# Fitting an antibody to a helical face of ribosomal protein uL29

An exposed helical surface offers an antibody no deep pocket to fill. At this site on the large ribosomal subunit protein uL29 from Streptococcus thermophilus, phenylalanines and alanines lay among charged and polar side chains, so a binder had to cover greasy surface without burying charges unpaired. All the structures and outcomes described here came from computation, and none was checked in the laboratory.

The target sequence: MKLEEIKKFVAELRGLSQEELAKKENELKKELFDLRFQAAAGQLDQTARLNEVKKQIARIKTVQSEIK

The starting antibody Fv: VH: EVQLVQSGAEVKKPGESLKISCKGSGYISRYDLDGWVRQMPGKGLEWMGIIIPSFSVIRYSPSFQGQVTISADKSITTAYLQWSSLKASDTAMYYCARIDISTTPSTQHWGQGTLVTVSS VL: DIVMTQTPLSSPVTLGQPASISCRSSQSTDDIDEMTIFYWLQQRPGQPPRLLIYENSKRFSGVPDRFSGSGAGTDFTLKISRVEAEDVGVYYCMQLSFLTLTFGGGTKVEIK

This is the structural model for those sequences.
């Protein structure tokens, strides 16, 4: 994801409530578990999604720390 | 409540094989894992390895890689720990734990333990 | 390798007084690459371990509210607000990082 796309995505996150951010984080964590198990079993076809989910979780945590 | 029932205590001689079991009421999700843990007399807990039966994924602790075999039979919700040739140093209590890592709350359940005694 | 260090090794406590157990992990539970879950376990004499606290601070079903967990990152604390006779045993911190389990060395809680 390019820098401008990252900035836009983070701006969208800042428009979410703490409840919405927590819900989105939980959904992404569940997806991350699934992708990591698929990779460990040799079944993951698209590894780019795994890295993107990790990045999305990190961006949510950054926004959560700003709001407190 | 989930109950894990392990096979009974074993008294063995060095060089003998052994397979112990851990049976539960079921797997809650396809991400449930079964972990095996050793506790030597008077010592703490040491993980030996884990299996995720739905994916046939097995990981061993480096200290136990090549020393034991972990397996499972999903159809009877049972995990196994196996030695091909026991040593006196294998004398210990062995626990299984079944961990649900995909749901909220993330929880775990423990078996009652299987005492394995290996002596001449 | 992940190393989890518990202090103290032994915690003799007067009945009704508080106890505090610390656990430090060499790997942060905030590391999004590792998908780490932190637990506290209790092992009463002659019994298997049982779950007390999951996800840093959440009490498992049936665990009395005198048990509380706190902490994040690498530093975690288990507190027993008023120790009762049934609380005697060994307490372990535990971390599940993807497919790796790690235990602390244990803390023995006993009545003095």
């Amino acid at each position: 994801m390019k820098l401008e796309e990252i900035k836009k995505f983070v701006a969208e996150l800042r428009g979410l409530s703490q409840e919405e951010l927590a819900k989105k984080e939980n959904e992404l964590k569940k997806e991350l578990f699934d992708l990591r198990f698929q990779a460990a079993a040799g079944q993951l076809d698209q590894t780019a999604r795994l890295n993107e989910v990790k990045k999305q979780i990190a961006r949510i945590k950054t926004v959560q720390s700003e709001i407190k | 409540e989930v109950q894990l029932v392990q096979s009974g205590a074993e008294v063995k001689k060095p060089g003998e094989s052994l397979k112990i079991s851990c049976k539960g009421s079921g797997y809650i999700s396809r991400y449930d894992l079964d972990g095996w843990v050793r506790q030597m007399p008077g010592k703490g807990l040491e993980w030996m390895g884990i299996i995720i039966p739905s994916f046939s994924v097995i990981r061993y602790s480096p200290s136990f890689q090549g020393q034991v075999t972990i397996s499972a039979d999903k159809s009877i919700t049972t995990a196994y720990l196996q030695w091909s040739s026991l040593k006196a140093s294998d004398t210990a209590m062995y626990y299984c734990a079944r961990i649900d890592i995909s749901t909220t709350p993330s929880t775990q359940h423990w078996g009652q333990g299987t005492l394995v005694t290996v002596s001449s | 390798d992940i190393v989890m260090t518990q202090t103290p090794l032994s915690s003799p406590v007067t009945l009704g007084q508080p106890a505090s157990i610390s656990c430090r992990s060499s790997q942060s539970t905030d590391d999004i690459d590792e998908m780490t879950i932190f637990y506290w376990l209790q092992q009463r004499p002659g019994q298997p371990p049982r779950l007390l606290i999951y996800e840093n601070s959440k009490r498992f079903s049936g665990v009395p509210d005198r048990f509380s967990g706190s902490g994040a990152g690498t530093d975690f604390t288990l507190k027993i607000s008023r120790v009762e006779a049934e609380d005697v045993g060994v307490y372990y911190c535990m971390q599940l990082s993807f497919l790796t389990l790690t235990f602390g060395g244990g803390t023995k809680v006993e009545i003095k």

HC and LC mark the antibody's heavy and light chains, each numbered sequentially rather than by an antibody convention. Every design was built on the current lead, meaning the best design up to that point.

## Design 1: LC position 35

Tryptophan went in place of LC Met35 in CDR-L1. The starting antibody could not be placed reliably on the target, so the methionine had no assignable partners. Predicted binding was essentially unchanged, and the start remained the current lead. The variant's placement was also uncertain, leaving no structural lesson to draw.

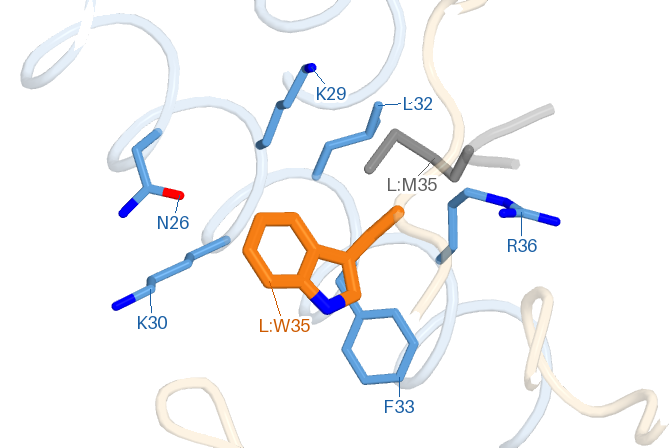
Tryptophan (orange) in place of LC Met35 (gray), with target residues including Leu32, Phe33 and Arg36 in blue. In every panel, a dashed line is a polar contact in that particular model; the text goes by what most predictions agree on, which may be fewer bonds.

## Design 2: HC positions 34 and 52

This design put isoleucine in place of HC Asp34 in CDR-H1 and threonine in place of HC Ile52 in CDR-H2, neither of which had known contacts. The pair was predicted to boost binding slightly and became the current lead. A credible complex now emerged, with HC Thr52 grazing target Phe37 and HC Ile34 making no consistent target contact. Removing the aspartate's charge may have helped indirectly, but the substitutions could not be separated.

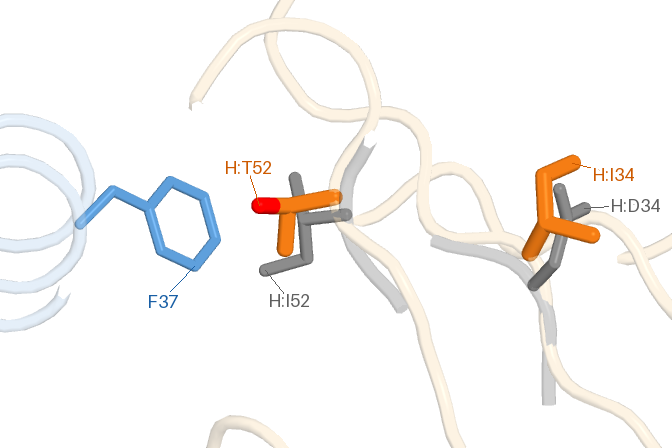
Threonine in place of HC Ile52 and isoleucine in place of HC Asp34, with target Phe37.

## Design 3: HC positions 55 and 57

In CDR-H2, valine went in place of HC Phe55, which lay against target Phe37, and tyrosine in place of HC Val57, which covered target Ala40 and Ala41. Predicted binding held level, and neither was kept. HC Val55 lost touch with the target while HC Tyr57 reached target Phe37, so one aromatic ring may have stood in for another.

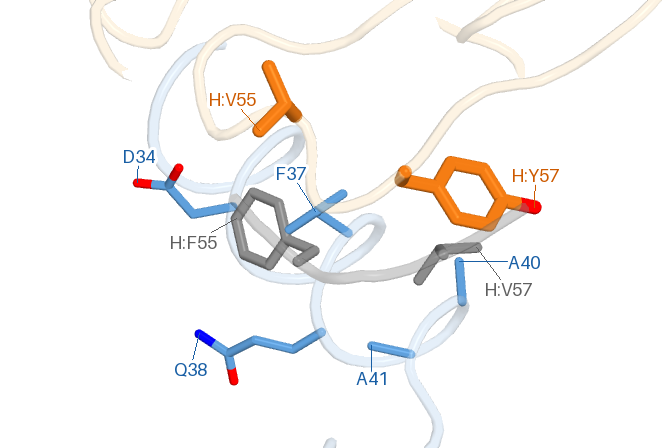
Valine in place of HC Phe55 and tyrosine in place of HC Val57, with target Phe37, Ala40 and Ala41.

## Design 4: HC position 101 and LC position 32

Methionine in place of HC Ile101, a CDR-H3 neighbor of target Phe37, came with glutamate in place of LC Ile32, which touched target Ile57 and Lys61. The prediction hardly moved, so the current lead stood. HC Met101 met target Phe33 instead, and LC Glu32 found no stable partner. A new contact between HC Thr104 and target Asn26 may have offset some losses.

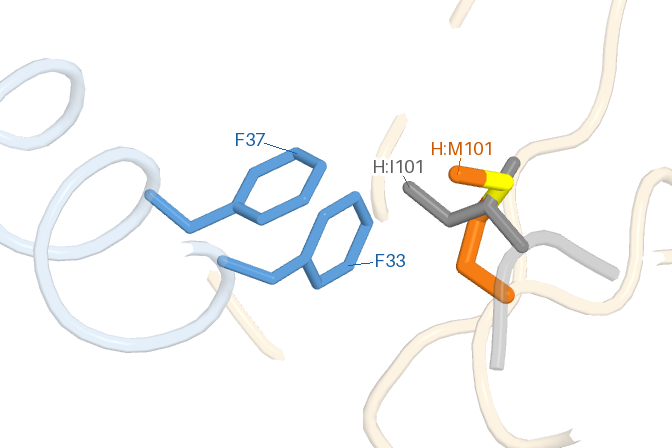
Methionine in place of HC Ile101, with target Phe33 and Phe37.

## Design 5: HC positions 55 and 104

Lysine went in place of HC Phe55, beside target Phe37, and serine in place of HC Thr104, which brushed target Asn26. This left predicted binding about where it was, and both were dropped. HC Lys55 made no lasting contact, whereas HC Ser104 formed a backbone hydrogen bond with target Asn26. HC Ser54 and Val57 took up contact with target Phe37, perhaps compensating for the missing ring.

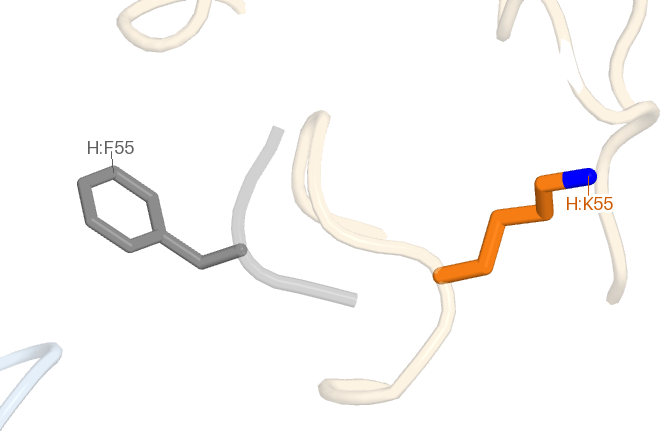
Lysine in place of HC Phe55, with the old binder overlaid on the new pose and no target residue near enough to draw.

## Design 6: LC position 35

The only substitution was alanine in place of LC Met35, which had rested on target Leu32, Phe33 and Arg36. No appreciable change in binding was predicted, and methionine stayed. The alanine only skimmed target Leu32 and Arg36, and the antibody shifted, bringing HC Leu33 and Phe55 onto target Phe33. The long side chain seemed dispensable in this background.

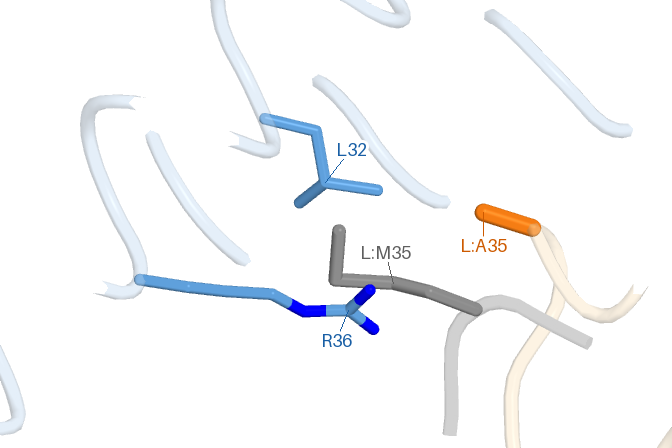
Alanine in place of LC Met35, with target Leu32 and Arg36 and the old binder overlaid on the new pose.

## Design 7: HC position 30 and LC position 34

Tyrosine went in place of HC Arg30, which formed a salt bridge with target Asp34, and aspartate in place of LC Glu34, which just reached target Arg36. The combination was predicted to be neutral for binding and was not retained. HC Tyr30 scarcely met target Asp34, but LC Asp34 paired with target Arg36. That gain may have helped balance the lost salt bridges, including that of LC Asp33 with target Lys54.

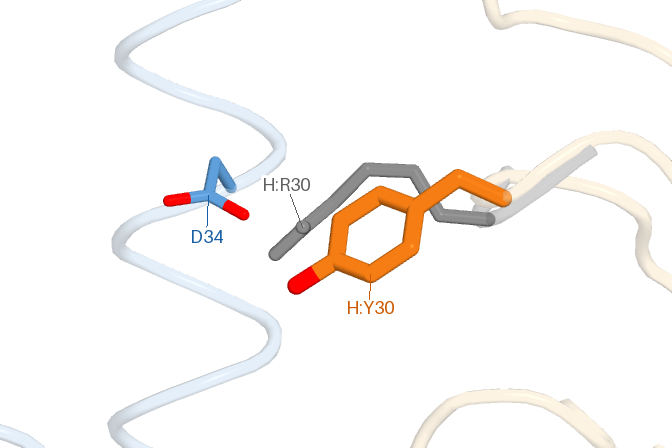
Tyrosine in place of HC Arg30, with target Asp34.

## Design 8: HC positions 52 and 55

Valine went in place of HC Thr52, which grazed target Phe37, and tyrosine in place of HC Phe55, which leaned on the same ring. Together they were predicted to boost binding, and this design became the current lead.

HC Val52 now packed against target Phe37, plausibly because exchanging a hydroxyl for a methyl suited an aromatic neighbor. HC Tyr55 kept its ring contact, extended over target Gln38 and Ala41, and hydrogen-bonded to target Asp34, while HC Tyr31 gave up its bond to that aspartate. Both substitutions made chemical sense, though their shares of the gain were unresolved.

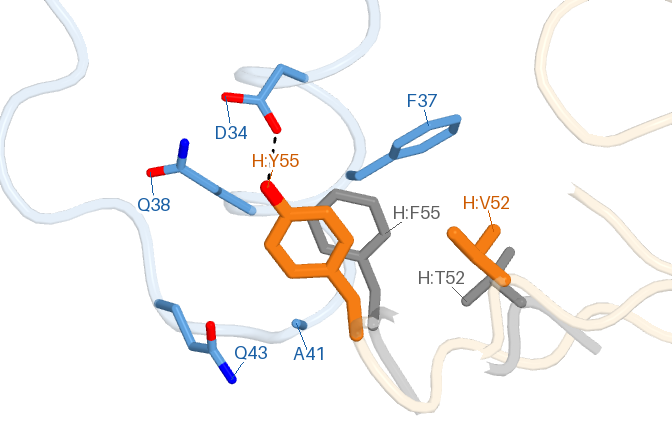
Valine in place of HC Thr52 and tyrosine in place of HC Phe55, with target Asp34, Phe37, Gln38 and Ala41.

## Design 9: HC position 57 and LC position 35

Isoleucine in place of HC Val57, over target Ala40 and Ala41, accompanied phenylalanine in place of LC Met35, over target Leu32, Phe33 and Arg36. These were predicted to diminish binding and were discarded. HC Ile57 added contact with target Phe37, while LC Phe35 exchanged target Arg36 for Lys29. LC Asp33 also lost its backbone hydrogen bond with target Arg36, suggesting that added bulk had disturbed CDR-L1.

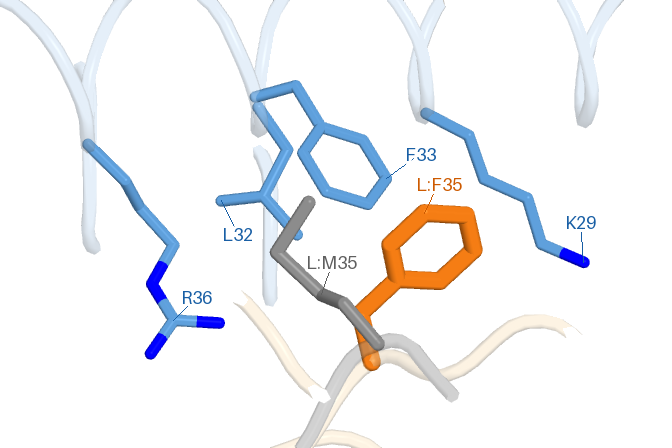
Phenylalanine in place of LC Met35, with target Lys29, Leu32, Phe33 and Arg36.

## Design 10: HC position 52 and LC position 100

Proline went in place of HC Val52, against target Phe37, and histidine in place of LC Thr100, a CDR-L3 residue without a regular target partner. Predicted binding diminished, leaving the current lead intact. The proline still met target Phe37 and the histidine stayed unengaged, but the antibody shifted and HC Ile101 left that ring. Proline's backbone constraint may have reshaped CDR-H2, although an indirect effect of the histidine was also possible.

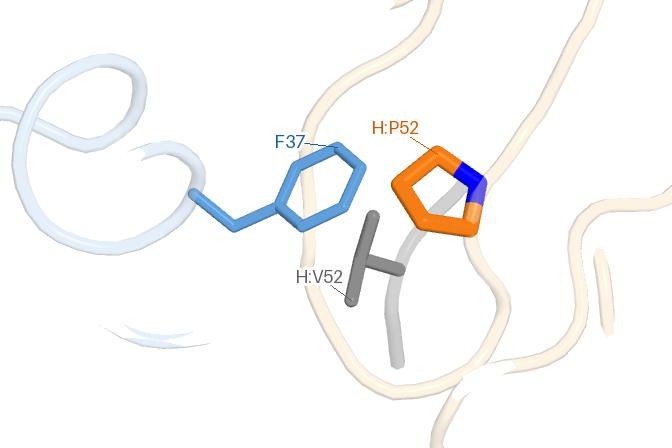
Proline in place of HC Val52, with target Phe37.

## Design 11: HC positions 52 and 107

Alanine in place of HC Val52, again at target Phe37, was paired with isoleucine in place of HC Thr107, which had no persistent target contact. The design was predicted to diminish binding and was set aside. HC Ala52 still reached target Phe37, and HC Ile107 remained uninvolved. The complex rearranged, however, separating HC Leu33 from target Phe37 and HC Tyr55 from target Gln38. Valine's bulk may have helped hold these neighbors in register.

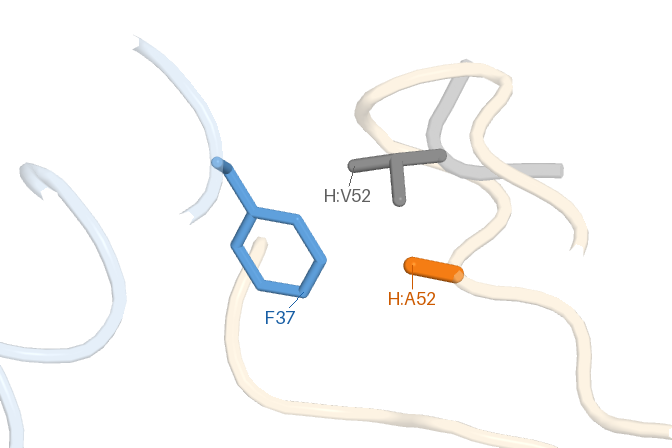
Alanine in place of HC Val52, with target Phe37.

## Design 12: HC position 101

Valine went in place of HC Ile101, which touched both target Phe33 and Phe37. On its own, this substitution was predicted to boost binding, making the design the current lead. The valine retained both rings, and neighboring HC Ser102 gained contact with target Lys30. Shortening the side chain by one carbon probably let CDR-H3 settle more comfortably against the helix.

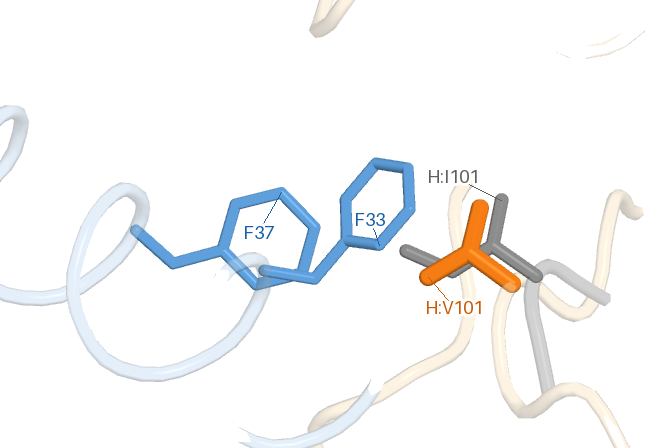
Valine in place of HC Ile101, with target Phe33 and Phe37.

## Design 13: HC position 55 and LC position 96

Phenylalanine went in place of HC Tyr55, which hydrogen-bonded to target Asp34 and covered Phe37, Gln38 and Ala41, and arginine in place of LC Leu96, which had no stable target contact. Binding was predicted to diminish sharply, and neither was adopted. HC Phe55 kept only target Phe37, and LC Arg96 found no target partner. The missing hydroxyl was a likely cause, but the new charge could also have unsettled the antibody.

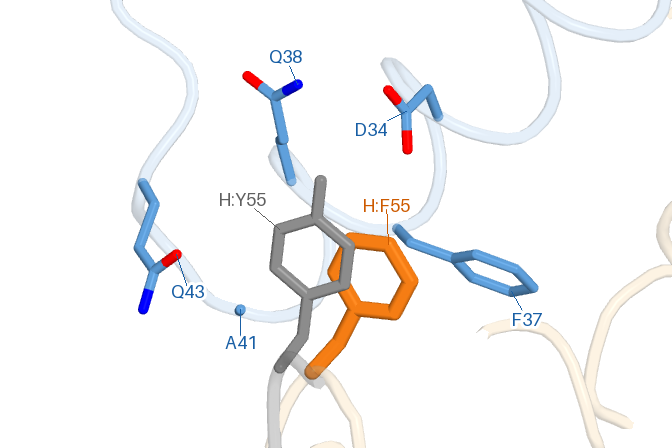
Phenylalanine in place of HC Tyr55, with target Asp34, Phe37, Gln38 and Ala41.

## Design 14: HC position 31 and LC position 35

This design carried glutamate in place of HC Tyr31, which lay on target Lys30 and Asp34, and tyrosine in place of LC Met35, which lay on target Leu32, Phe33 and Arg36. It was predicted to diminish binding greatly and went no further. HC Glu31 brought negative charge close to target Asp34, and the HC Arg30 salt bridge disappeared. LC Tyr35 left target Phe33 and Arg36 for Lys29, Ile57 and Lys61. Repulsion and displaced packing could both have contributed.

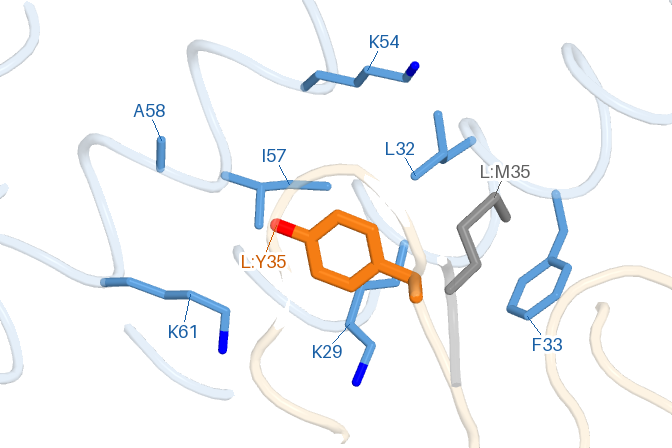
Tyrosine in place of LC Met35, with target Lys29, Leu32, Phe33, Ile57 and Lys61.

## Design 15: HC positions 55 and 101

Phenylalanine returned in place of HC Tyr55, the hydrogen-bond partner of target Asp34, and isoleucine in place of HC Val101, against target Phe33 and Phe37. Predicted binding diminished steeply, so the current lead held. HC Ile101 touched both rings, while HC Phe55 lost the hydrogen bond and target Ala41. This sequence differed from design 8 only by the tyrosine's hydroxyl, and the fall exceeded the gain in design 12, which suggested that the hydroxyl mattered.

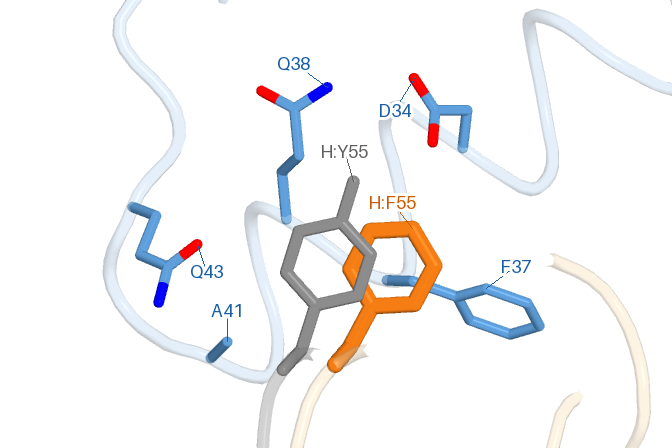
Phenylalanine in place of HC Tyr55, shown with target Asp34, Phe37, Gln38 and Ala41.

## Design 16: HC position 30 and LC position 37

Tyrosines went in place of HC Arg30, the salt-bridge partner of target Asp34, and LC Ile37, which touched target Phe33. They were predicted to diminish binding severely and were rejected. No reliable complex remained, so contacts could not explain the loss. HC Tyr30 had been tolerated in design 7, which cast suspicion on LC Tyr37, although that earlier background and accompanying substitution were different.

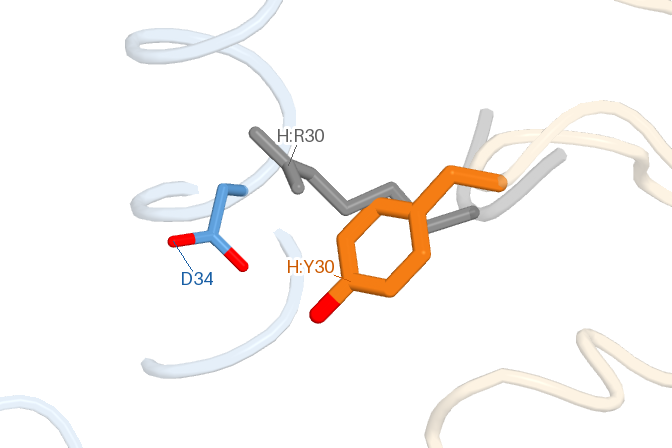
Tyrosine in place of HC Arg30, with target Asp34 and the old binder overlaid on the new pose.

## Design 17: HC positions 55 and 106

Phenylalanine in place of HC Tyr55, bonded to target Asp34, was combined with asparagine in place of HC Ser106, which lacked a consistent target contact. The prediction was for greatly diminished binding, and the current lead stayed. HC Asn106 merely brushed target Lys29, and HC Phe55 touched target Asp34 and Phe37 without the hydrogen bond. HC Tyr31 bonded to the aspartate instead, as it had in design 13, but apparently could not compensate.

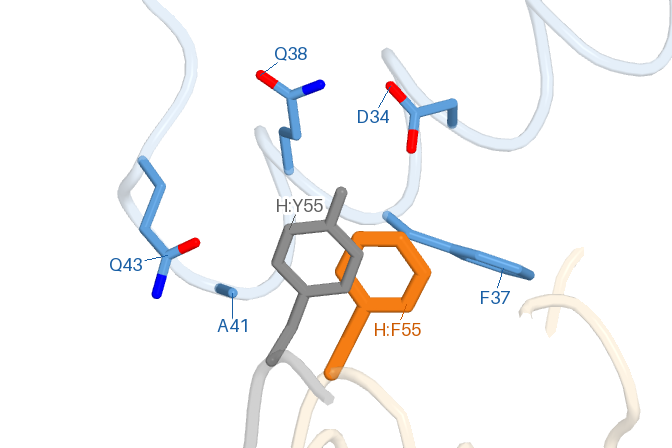
Phenylalanine in place of HC Tyr55, alongside target Asp34, Phe37, Gln38 and Ala41.

## Design 18: LC position 37

Tryptophan went in place of LC Ile37, which sat against target Phe33. This substitution alone was predicted to diminish binding drastically, and isoleucine was retained. The tryptophan still touched target Phe33, but HC Leu33 lost target Phe37 and HC Tyr55 lost target Gln38. The large ring probably could not fit without disturbing the heavy chain's contacts, a reading consistent with design 16.

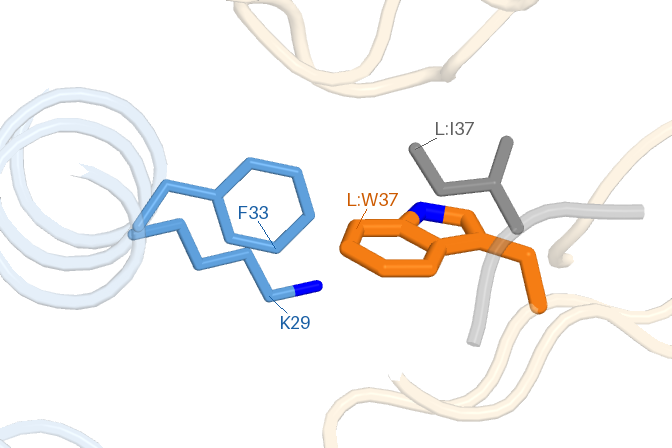
Tryptophan in place of LC Ile37, with target Lys29 and Phe33.

## What the predictions favored

Design 12 was the best overall, carrying HC Ile34, Val52, Tyr55 and Val101 with an unchanged light chain. It was predicted to bind far better than the start, with moderate confidence in the modelled interface.

Its sequence: VH: EVQLVQSGAEVKKPGESLKISCKGSGYISRYDLIGWVRQMPGKGLEWMGIIVPSYSVIRYSPSFQGQVTISADKSITTAYLQWSSLKASDTAMYYCARIDVSTTPSTQHWGQGTLVTVSS VL: DIVMTQTPLSSPVTLGQPASISCRSSQSTDDIDEMTIFYWLQQRPGQPPRLLIYENSKRFSGVPDRFSGSGAGTDFTLKISRVEAEDVGVYYCMQLSFLTLTFGGGTKVEIK

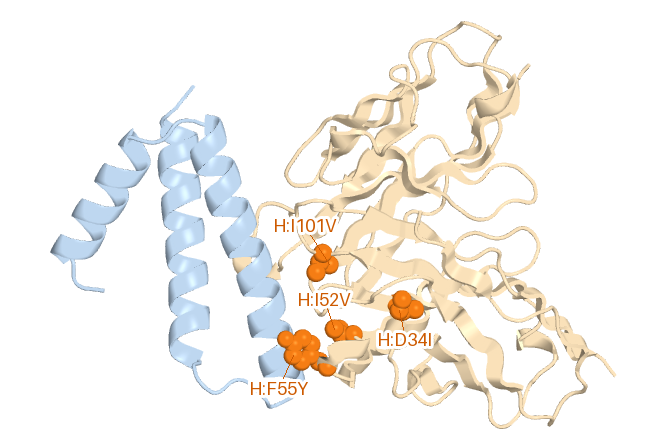
The final complex, with the target pale blue, the binder pale orange and side chains that differ from the start as orange spheres.

The predictions favored a closely fitted hydrophobic surface around target Phe33 and Phe37. HC Val101 and LC Phe98 touched both rings, HC Leu33, HC Val52 and LC Leu99 met target Phe37, and LC Met35 and Ile37 met target Phe33. Compact, branched side chains fared best at HC 52, HC 101 and LC 37.

Around that core, they favored matched polar partners. The best supported was tyrosine at HC 55, whose ring covered target Phe37 while its hydroxyl could bond to target Asp34. HC Arg30 paired with the same aspartate, LC Asp33 with target Lys54, and HC Thr103 with the backbone of target Asn26, though none of these was varied alone.

The predictions argued against large aromatics at LC 37 and against removing the hydroxyl of HC Tyr55. On the weaker evidence of paired substitutions, they also disfavored an acidic residue at HC 31, proline or alanine at HC 52, and phenylalanine or tyrosine at LC 35.